# Side-chain swaps in a minibinder against toxin HigB-1

Target, the bacterial toxin HigB-1: MVIRSFKDRNTKQFFENEKIPRKIGWAFVNKIAKRKLDMLHYAKNLQDLKSPPSNWLERFKGDLKGYYSIRINNQWRIIFEWDIEPFNVKIIEYH

Starting binder, 65 residues: QEEDEDYDFTPEDLKLAAEYYYSKFKKLGSSYISEAIKSFREVFPNISEENIKKFRKFLKELAAQ

The two are predicted to dock like this:
């Protein structure tokens, strides 16, 4: 298991137990969200996440300093920290 | 690879989307269905007209409850 930890219960339950949360804005893109979380799970190093380019792998500044993100679409992202593997993983809305 | 993700929504996904957009836009009064569709297209610019028709149908069903 490559994802060490999750930052929130909804993302954890979705990835681990395939539980689609009610009243969560990203629920309708759950197939894309699952694919992107699988990329995180199987990544051997951070650079693996540069493919496909639609991930738009980037590092945050400011309030989320220390986090990276990959995009689900133009509204939703997966944020995470990285040392040897991803941790504190969460799906967020980010504009 | 493409910058566009696979947009082959299931009917269940479109129903979940309609629930989210209905909740978000119903406060706008009589025009909310058109505004919800506009907003949905902004997120999925390559969405098929077939999927938009299904999304609109689910929105109308929620509005009729």
């Amino acid at each position: 298991m490559v994802i060490r930890s999750f930052k929130d219960r909804n993302t954890k339950q979705f990835f681990e137990n395939e539980k689609i949360p009610r009243k969560i804005g990203w629920a309708f893109v759950n197939k894309i969200a699952k694919r992107k979380l699988d990329m995180l799970h199987y990544a051997k190093n951070l650079q693996d996440l540069k493919s496909p380019p639609s991930n738009w792998l980037e590092r945050f500044k400011g309030d989320l300093k220390g986090y990276y993100s990959i995009r689900i679409n133009n509204q939703w992202r997966i944020i995470f920290e990285w040392d040897i593997e991803p941790f504190n993983v969460k799906i967020i809305e980010y504009h | 690879q493409e910058e566009d993700e696979d947009y082959d929504f299931t009917p269940e996904d479109l129903k979940l989307a309609a629930e989210y957009y209905y909740s978000k836009f119903k406060k706008l009064g009589s025009s909310y269905i058109s505004e919800a569709i506009k907003s949905f297209r902004e997120v999925f610019p390559n969405i098929s007209e077939e999927n938009i028709k299904k999304f609109r149908k689910f929105l109308k069903e929620l509005a009729a409850q």

The site on the target includes a loop running from Ile20 to Val29 and the helix that follows, which carries Asn30, Lys31, Ile32 and Arg35. Nearby are the polar loop residues Asn73, Asn74 and Gln75, along with Trp76, Glu93 and His95.

All structures and binding outcomes here are computer predictions, not measurements. Each mutant is compared with its parent, the best design so far.

## Mutant 1: K24L/I33V/E42K

After K24L/I33V/E42K, the predicted affinity for the target is lower. The swaps remove a positive charge from binder helix 1, and shorten a hydrophobic side chain and reverse a charge in helix 2. Neither the starting design nor the mutant can be placed reliably on the target, so contacts cannot explain the drop. The starting design stays the parent.

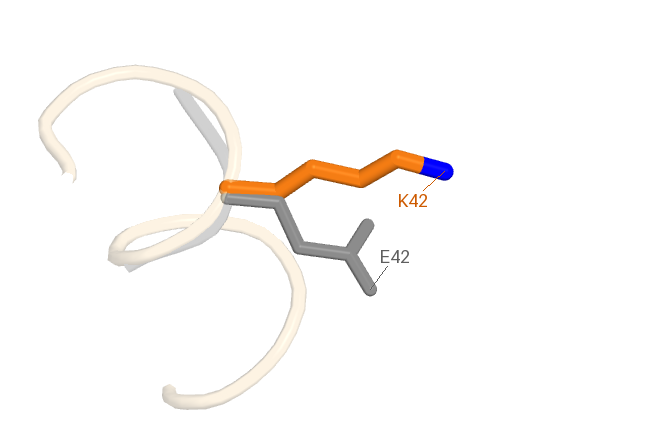
E42K, with the old binder laid onto the new pose, the old side chain gray and the new one orange; target residues, blue in close-ups, are too distant to be drawn here. These views use one predicted model apiece and draw its polar contacts as dashes; the discussion ignores those that don't recur across predictions.

## Mutant 2: K27D

The binder is changed by K27D, with essentially no net effect on predicted binding. This charge reversal in helix 1 leaves the binder still without a dependable pose, so there are no contacts to compare. The swap is dropped.

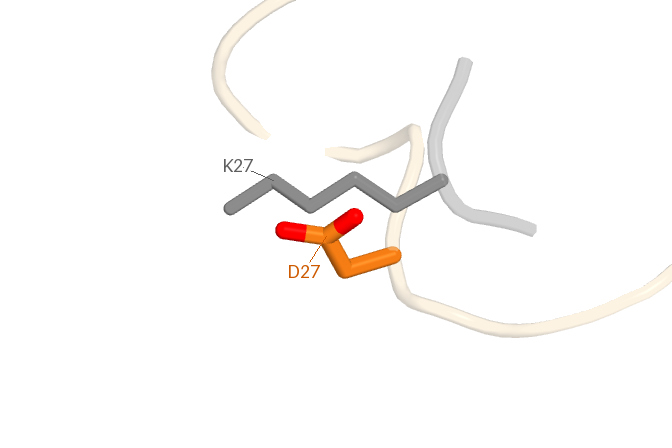
K27D, with no target residue near enough to be drawn.

## Mutant 3: E2N/D6E/F44M

E2N/D6E/F44M is predicted to improve binding. The binder now takes a defined position, with its loop residue Met44 against target Phe28 and Val29. Binder Asn2 and Glu6 make no lasting contact with the target.

A flexible methionine may fit beside this hydrophobic patch more easily than a rigid phenylalanine, but the swaps arrive together and none can be credited alone. All three are carried forward.

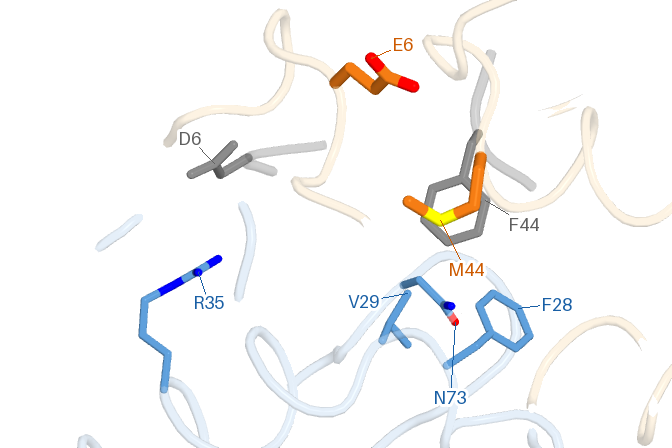
F44M and D6E, with target Phe28, Val29, Arg35 and Asn73.

## Mutant 4: N2E

The prediction for N2E is roughly affinity-neutral. Binder Asn2 has no stable partner on the target, whereas the restored Glu2 hydrogen-bonds to target Ser54. A bond so near the end of the chain may gain little over contact with water. The parent keeps Asn2.

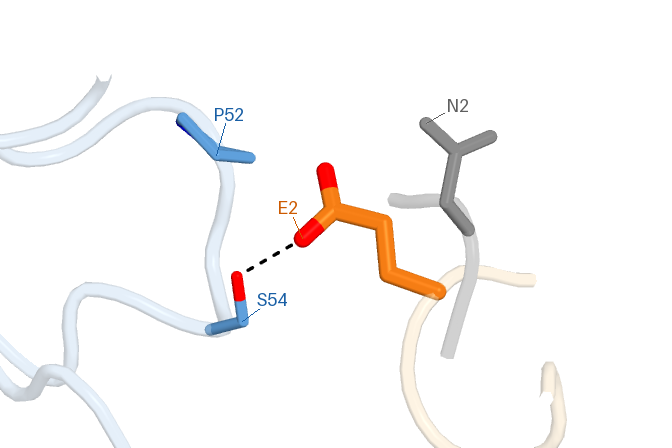
N2E, with target Pro52 and Ser54.

## Mutant 5: D13N/Y20H/K24L

After D13N/Y20H/K24L, the computed affinity is about the same. All three swaps lie in binder helix 1. Asp13 hydrogen-bonds to target Asn30, while Asn13 bonds to the backbone of target Ala27 and rests against Ala27 and Phe28. Binder Tyr20 covers target Ile24 and Gly25, while His20 meets target Gly25 and Trp76 and hydrogen-bonds to Glu93. Binder position 24 goes from grazing target Gln75 to grazing Glu93.

The pose also shifts, moving the hydrogen bonds of the binder's N-terminal loop from target Lys31 to Phe28 and Asn30. Gains and losses may cancel, and the parent is unchanged.

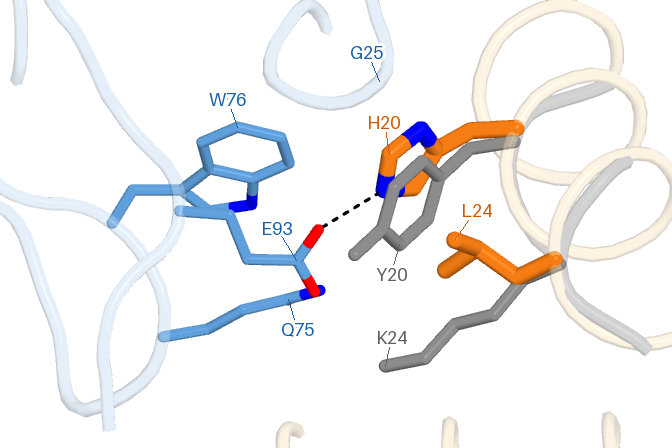
Y20H and K24L, with the old binder laid onto the new pose and target Gly25, Gln75, Trp76 and Glu93.

## Mutant 6: D8E

Changing the binder by D8E has no clear effect on modelled binding. The longer loop side chain loses the salt bridge that Asp8 makes with target Lys31, although the backbone hydrogen bond survives. Binder Glu3 gains a salt bridge with target Arg35, which may compensate. Asp8 stays.

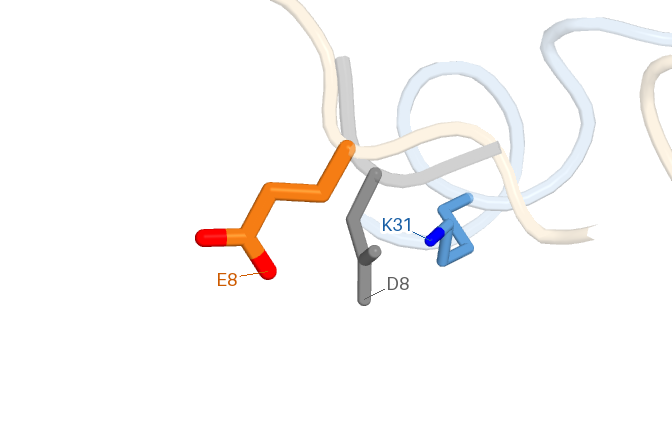
D8E, with target Lys31.

## Mutant 7: D13N

D13N alone is expected to improve binding. Binder residue 13 again gives up target Asn30 to lie against Ala27 and hydrogen-bond to its backbone. An amide can donate a hydrogen bond where a carboxylate cannot, which plausibly suits this stretch of backbone.

As the pose shifts, binder Tyr7 and Asp8 lose their hydrogen bonds to target Lys31, and Tyr7 moves onto target Phe28. Binder Glu6 now meets target Ile32 and forms a salt bridge with Arg35. This mutant becomes the parent, and its gain suggests that Y20H/K24L together offset the same swap in mutant 5.

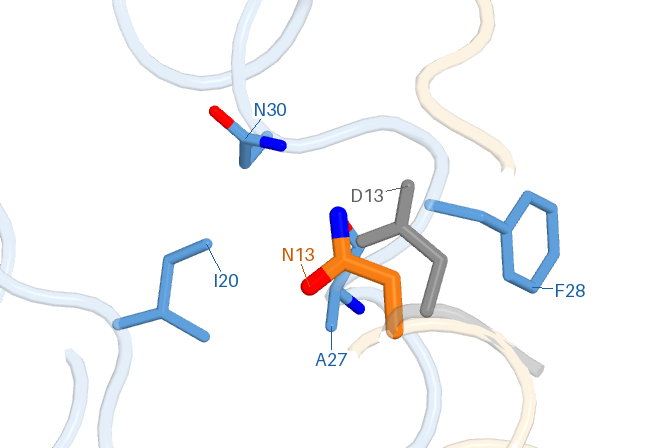
D13N, with the old binder laid onto the new pose and target Ile20, Ala27, Phe28 and Asn30.

## Mutant 8: L16I/V43L

The prediction for L16I/V43L is affinity-reducing. In binder helix 1, Leu16 touches target Ala27, and Ile16 adds target Arg22 and Ile24. In helix 2, Val43 touches target Gln75, and Leu43 adds target His95. Binder Glu19 also gains a salt bridge with target Arg22.

However, binder Asn13 loses its bond to the target Ala27 backbone, and binder Tyr20 no longer packs against target Glu93. The reshaped side chains may add peripheral contacts at the expense of more useful ones. Neither swap is kept.

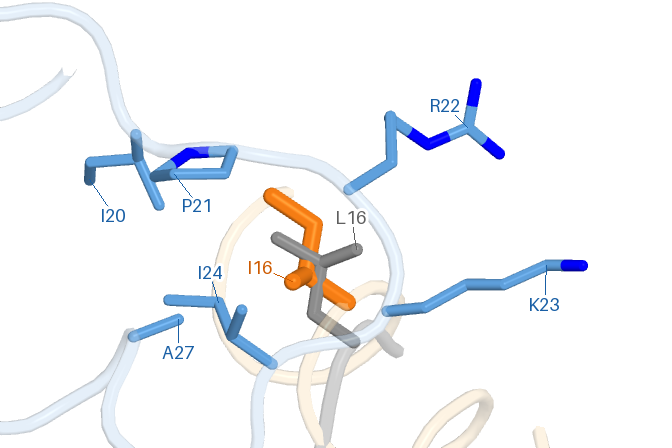
L16I, with target Ile20, Pro21, Arg22, Lys23, Ile24 and Ala27.

## Mutant 9: F9A

After F9A, the predicted affinity is far lower. The ring of binder loop residue Phe9 lies against target Phe28, whereas alanine holds no steady contact. The pose shifts: binder Leu16 and Tyr21 move onto target Phe28, but binder Tyr7 loses target Phe28 and Asn73, and binder Glu6 leaves target Ile32.

This single swap shows that Phe9 matters, probably because its aromatic packing anchors the surrounding loop. The parent keeps it.

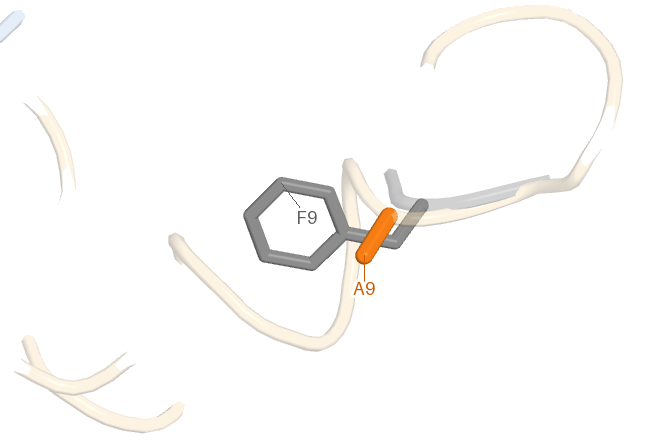
F9A, with the old binder laid onto the new pose and no target residue near enough to be drawn.

## Mutant 10: F9D/N13D/Y20F

The binder is changed by F9D/N13D/Y20F, and what follows is a large predicted impairment. No reliable pose remains. Binder Asp9 puts a charge where a ring meets target Phe28 in the parent, binder Asp13 lacks the amide suited to the target Ala27 backbone, and binder Phe20 has no hydroxyl to offer target Glu93. Any of these could contribute, and all are discarded.

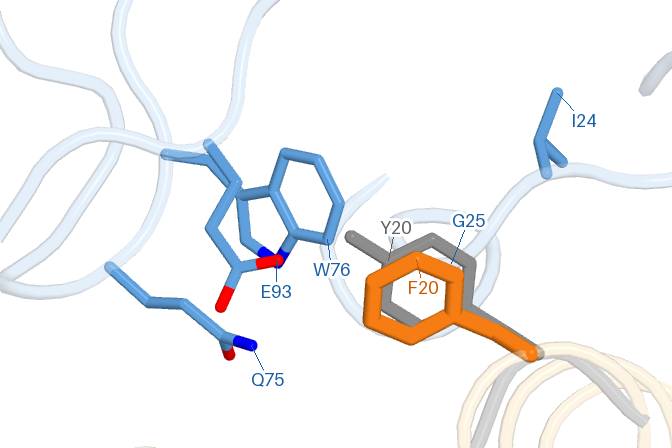
Y20F, with the mutant laid onto the parent's pose and target Ile24, Gly25, Gln75, Trp76 and Glu93.

## Mutant 11: F9Y/Y20L

F9Y/Y20L is predicted to impair binding severely. The binder again cannot be placed with confidence. Its Tyr9 keeps a ring but adds a polar hydroxyl at the position facing target Phe28. Its Leu20 lacks both the ring that spans target Ile24, Gly25 and Trp76 and the hydroxyl that bonds to Glu93. The two effects cannot be separated, and the parent stands.

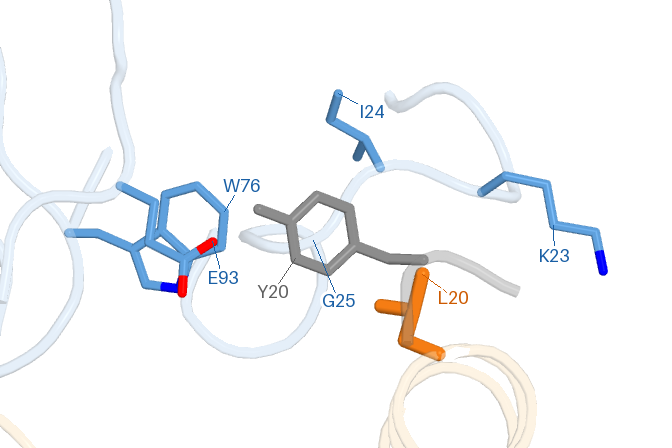
Y20L, with target Lys23, Ile24, Gly25, Trp76 and Glu93.

## Mutant 12: K24S/E42S/V43Q

K24S/E42S/V43Q is computed to be strongly affinity-reducing. Binder Ser24 loses the salt bridge that lysine makes with target Glu93, while binder position 42 only brushes target Asn74 before and after. Binder Gln43 keeps the contact with target Gln75, reaches Phe28, and hydrogen-bonds to Asn73, Gln75 and Trp76. Binder Asn13 loses its bond to target Ala27.

The new hydrogen bonds may not repay the lost interactions and the cost of stripping water from glutamine. None of the swaps is kept.

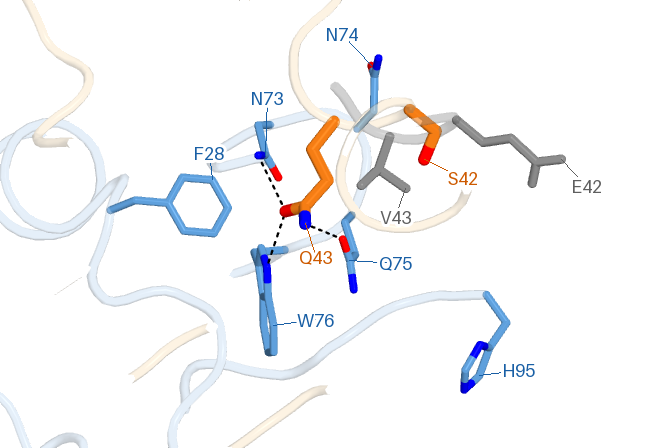
V43Q and E42S, with target Phe28, Asn73, Asn74, Gln75, Trp76 and His95.

## Mutant 13: M44L

After M44L, the modelled affinity is higher. Both side chains rest against target Phe28, so the contacts at this position do not explain the gain. Leucine is shorter and less flexible, and may be easier to accommodate there. This mutant becomes the parent.

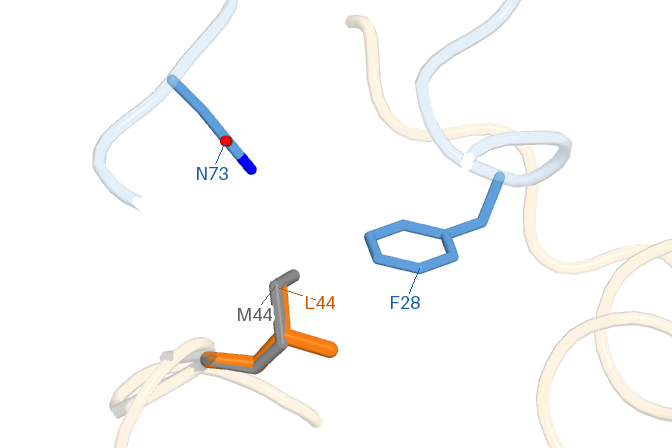
M44L, with target Phe28 and Asn73.

## Mutant 14: E6D/N13E

Changing the binder by E6D/N13E brings a large loss of predicted binding. The shorter Asp6 loses both the packing against target Ile32 and the salt bridge with Arg35. Binder Glu13 still touches target Phe28 but gives up Ala27 and its backbone hydrogen bond.

The pose shifts, breaking the bond from binder Tyr7 to target Asn73 and the backbone pairing of binder Asp8 with target Phe28. Reach at position 6 and a neutral donor at position 13 may both matter. The swaps are dropped.

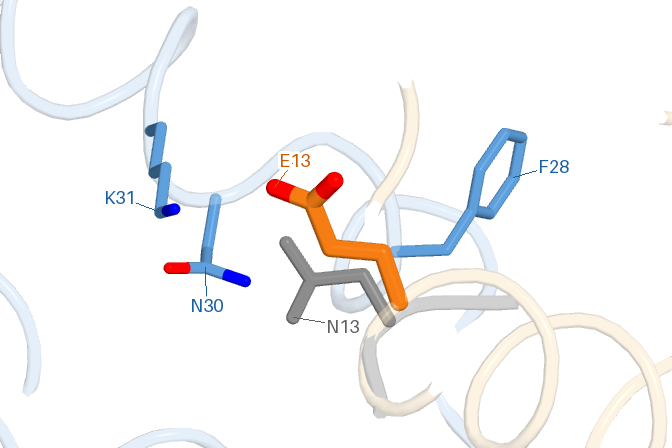
N13E, with the old binder laid onto the new pose and target Phe28, Asn30 and Lys31.

## Mutant 15: L16Q/Y21L

L16Q/Y21L is expected to weaken binding greatly. Binder Leu16 sits against target Arg22 and Ala27, whereas polar Gln16 only skims that loop. Further along helix 1, Leu21 cannot make the hydrogen bond that Tyr21 offers target Gln75, and binder Val43 loses a backbone bond to target Asn74. The binder seems to loosen on both target loops at once. Neither swap is carried forward.

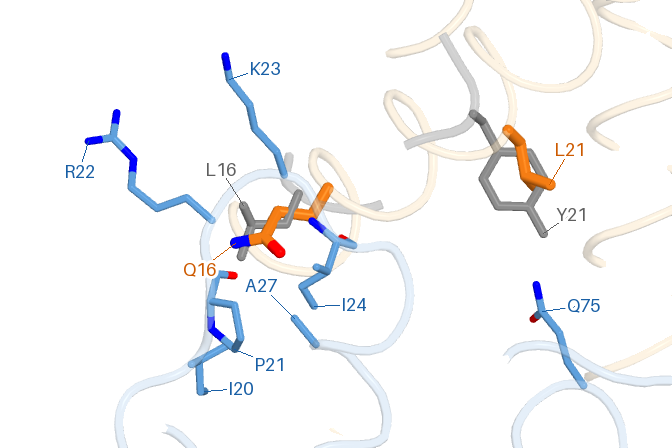
L16Q and Y21L, with target Ile20 to Ile24, Ala27 and Gln75.

## Mutant 16: N2E/L44S

The prediction for N2E/L44S is affinity-enhancing. Binder position 2 has no lasting target contact in either form, and Ser44 only grazes target Phe28, where leucine packs against it. Neighbouring binder Val43 now meets Phe28, and the backbones of binder Glu42 and Val43 gain hydrogen bonds to target Asn74 and Asn73, respectively. In exchange, binder Asn13 and Ala17 leave target Phe28, and binder Tyr20 leaves target Ile24.

A small residue at position 44 may let the end of helix 2 settle closer, which fits the earlier steps from phenylalanine to methionine to leucine. The neutral result for N2E in an earlier parent also points toward L44S, though that swap is not tested alone. Both are kept.

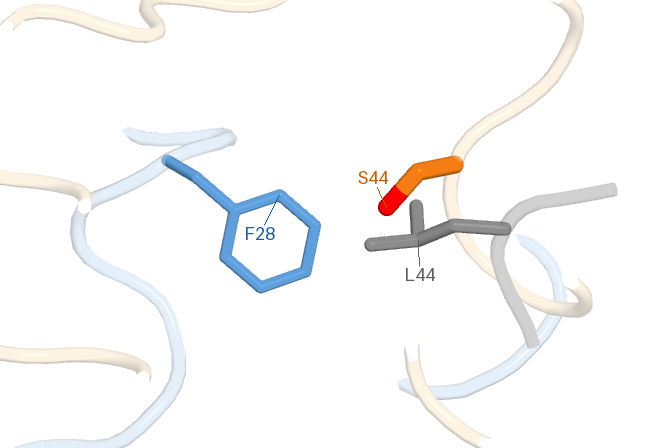
L44S, with target Phe28.

## The resulting design

The best design overall is mutant 16: QEEDEEYDFTPENLKLAAEYYYSKFKKLGSSYISEAIKSFREVSPNISEENIKKFRKFLKELAAQ

It differs from the start by D6E/D13N/F44S, since position 2 has returned to glutamate. Its predicted binding is far better than that of the starting design, and its interface is modelled with confidence.

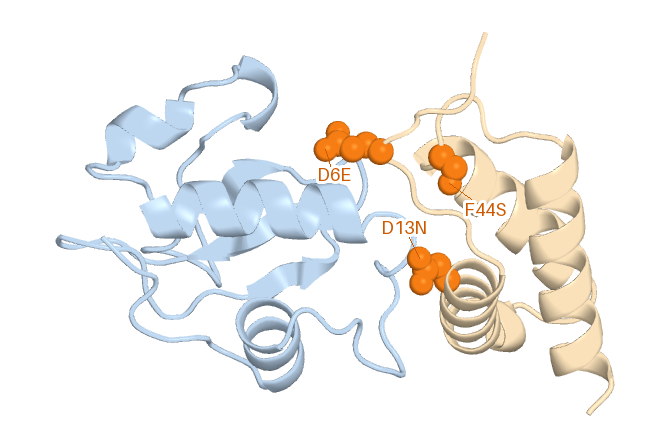
The whole final complex, with the target pale blue, the binder pale orange and the side chains that differ from the start as orange spheres.

## What this target wants from a binder

The predictions favor hydrophobic packing around target Phe28, supplied by binder Tyr7, Phe9, Phe40 and Val43. The evidence is clearest for the ring of Phe9. Beside this cluster, binder position 44 appears to do best with a small side chain such as serine.

They also favor well-matched polar partners around that centre. A neutral amide at binder position 13 suits the backbone of target Ala27, with binder Leu16 packed alongside. Binder Glu6 reaches target Arg35, and binder Asp8 bonds to target Asn30 and the Phe28 backbone. Binder Tyr20 and Lys24 engage target Glu93, and binder Tyr21 bonds to target Gln75. Support for positions 6, 16, 20, 21, 24 and 43 comes only from combined swaps, so it is less certain.

The predictions argue against removing the ring at binder position 9 or placing an acid at 13. More tentatively, they disfavor shortening Glu6, replacing Leu16, Tyr20, Tyr21 or Lys24, and enlarging Val43. Extra contacts alone are a poor guide, since several mutants gain them while losing the bond to the target Ala27 backbone and are predicted to bind less well.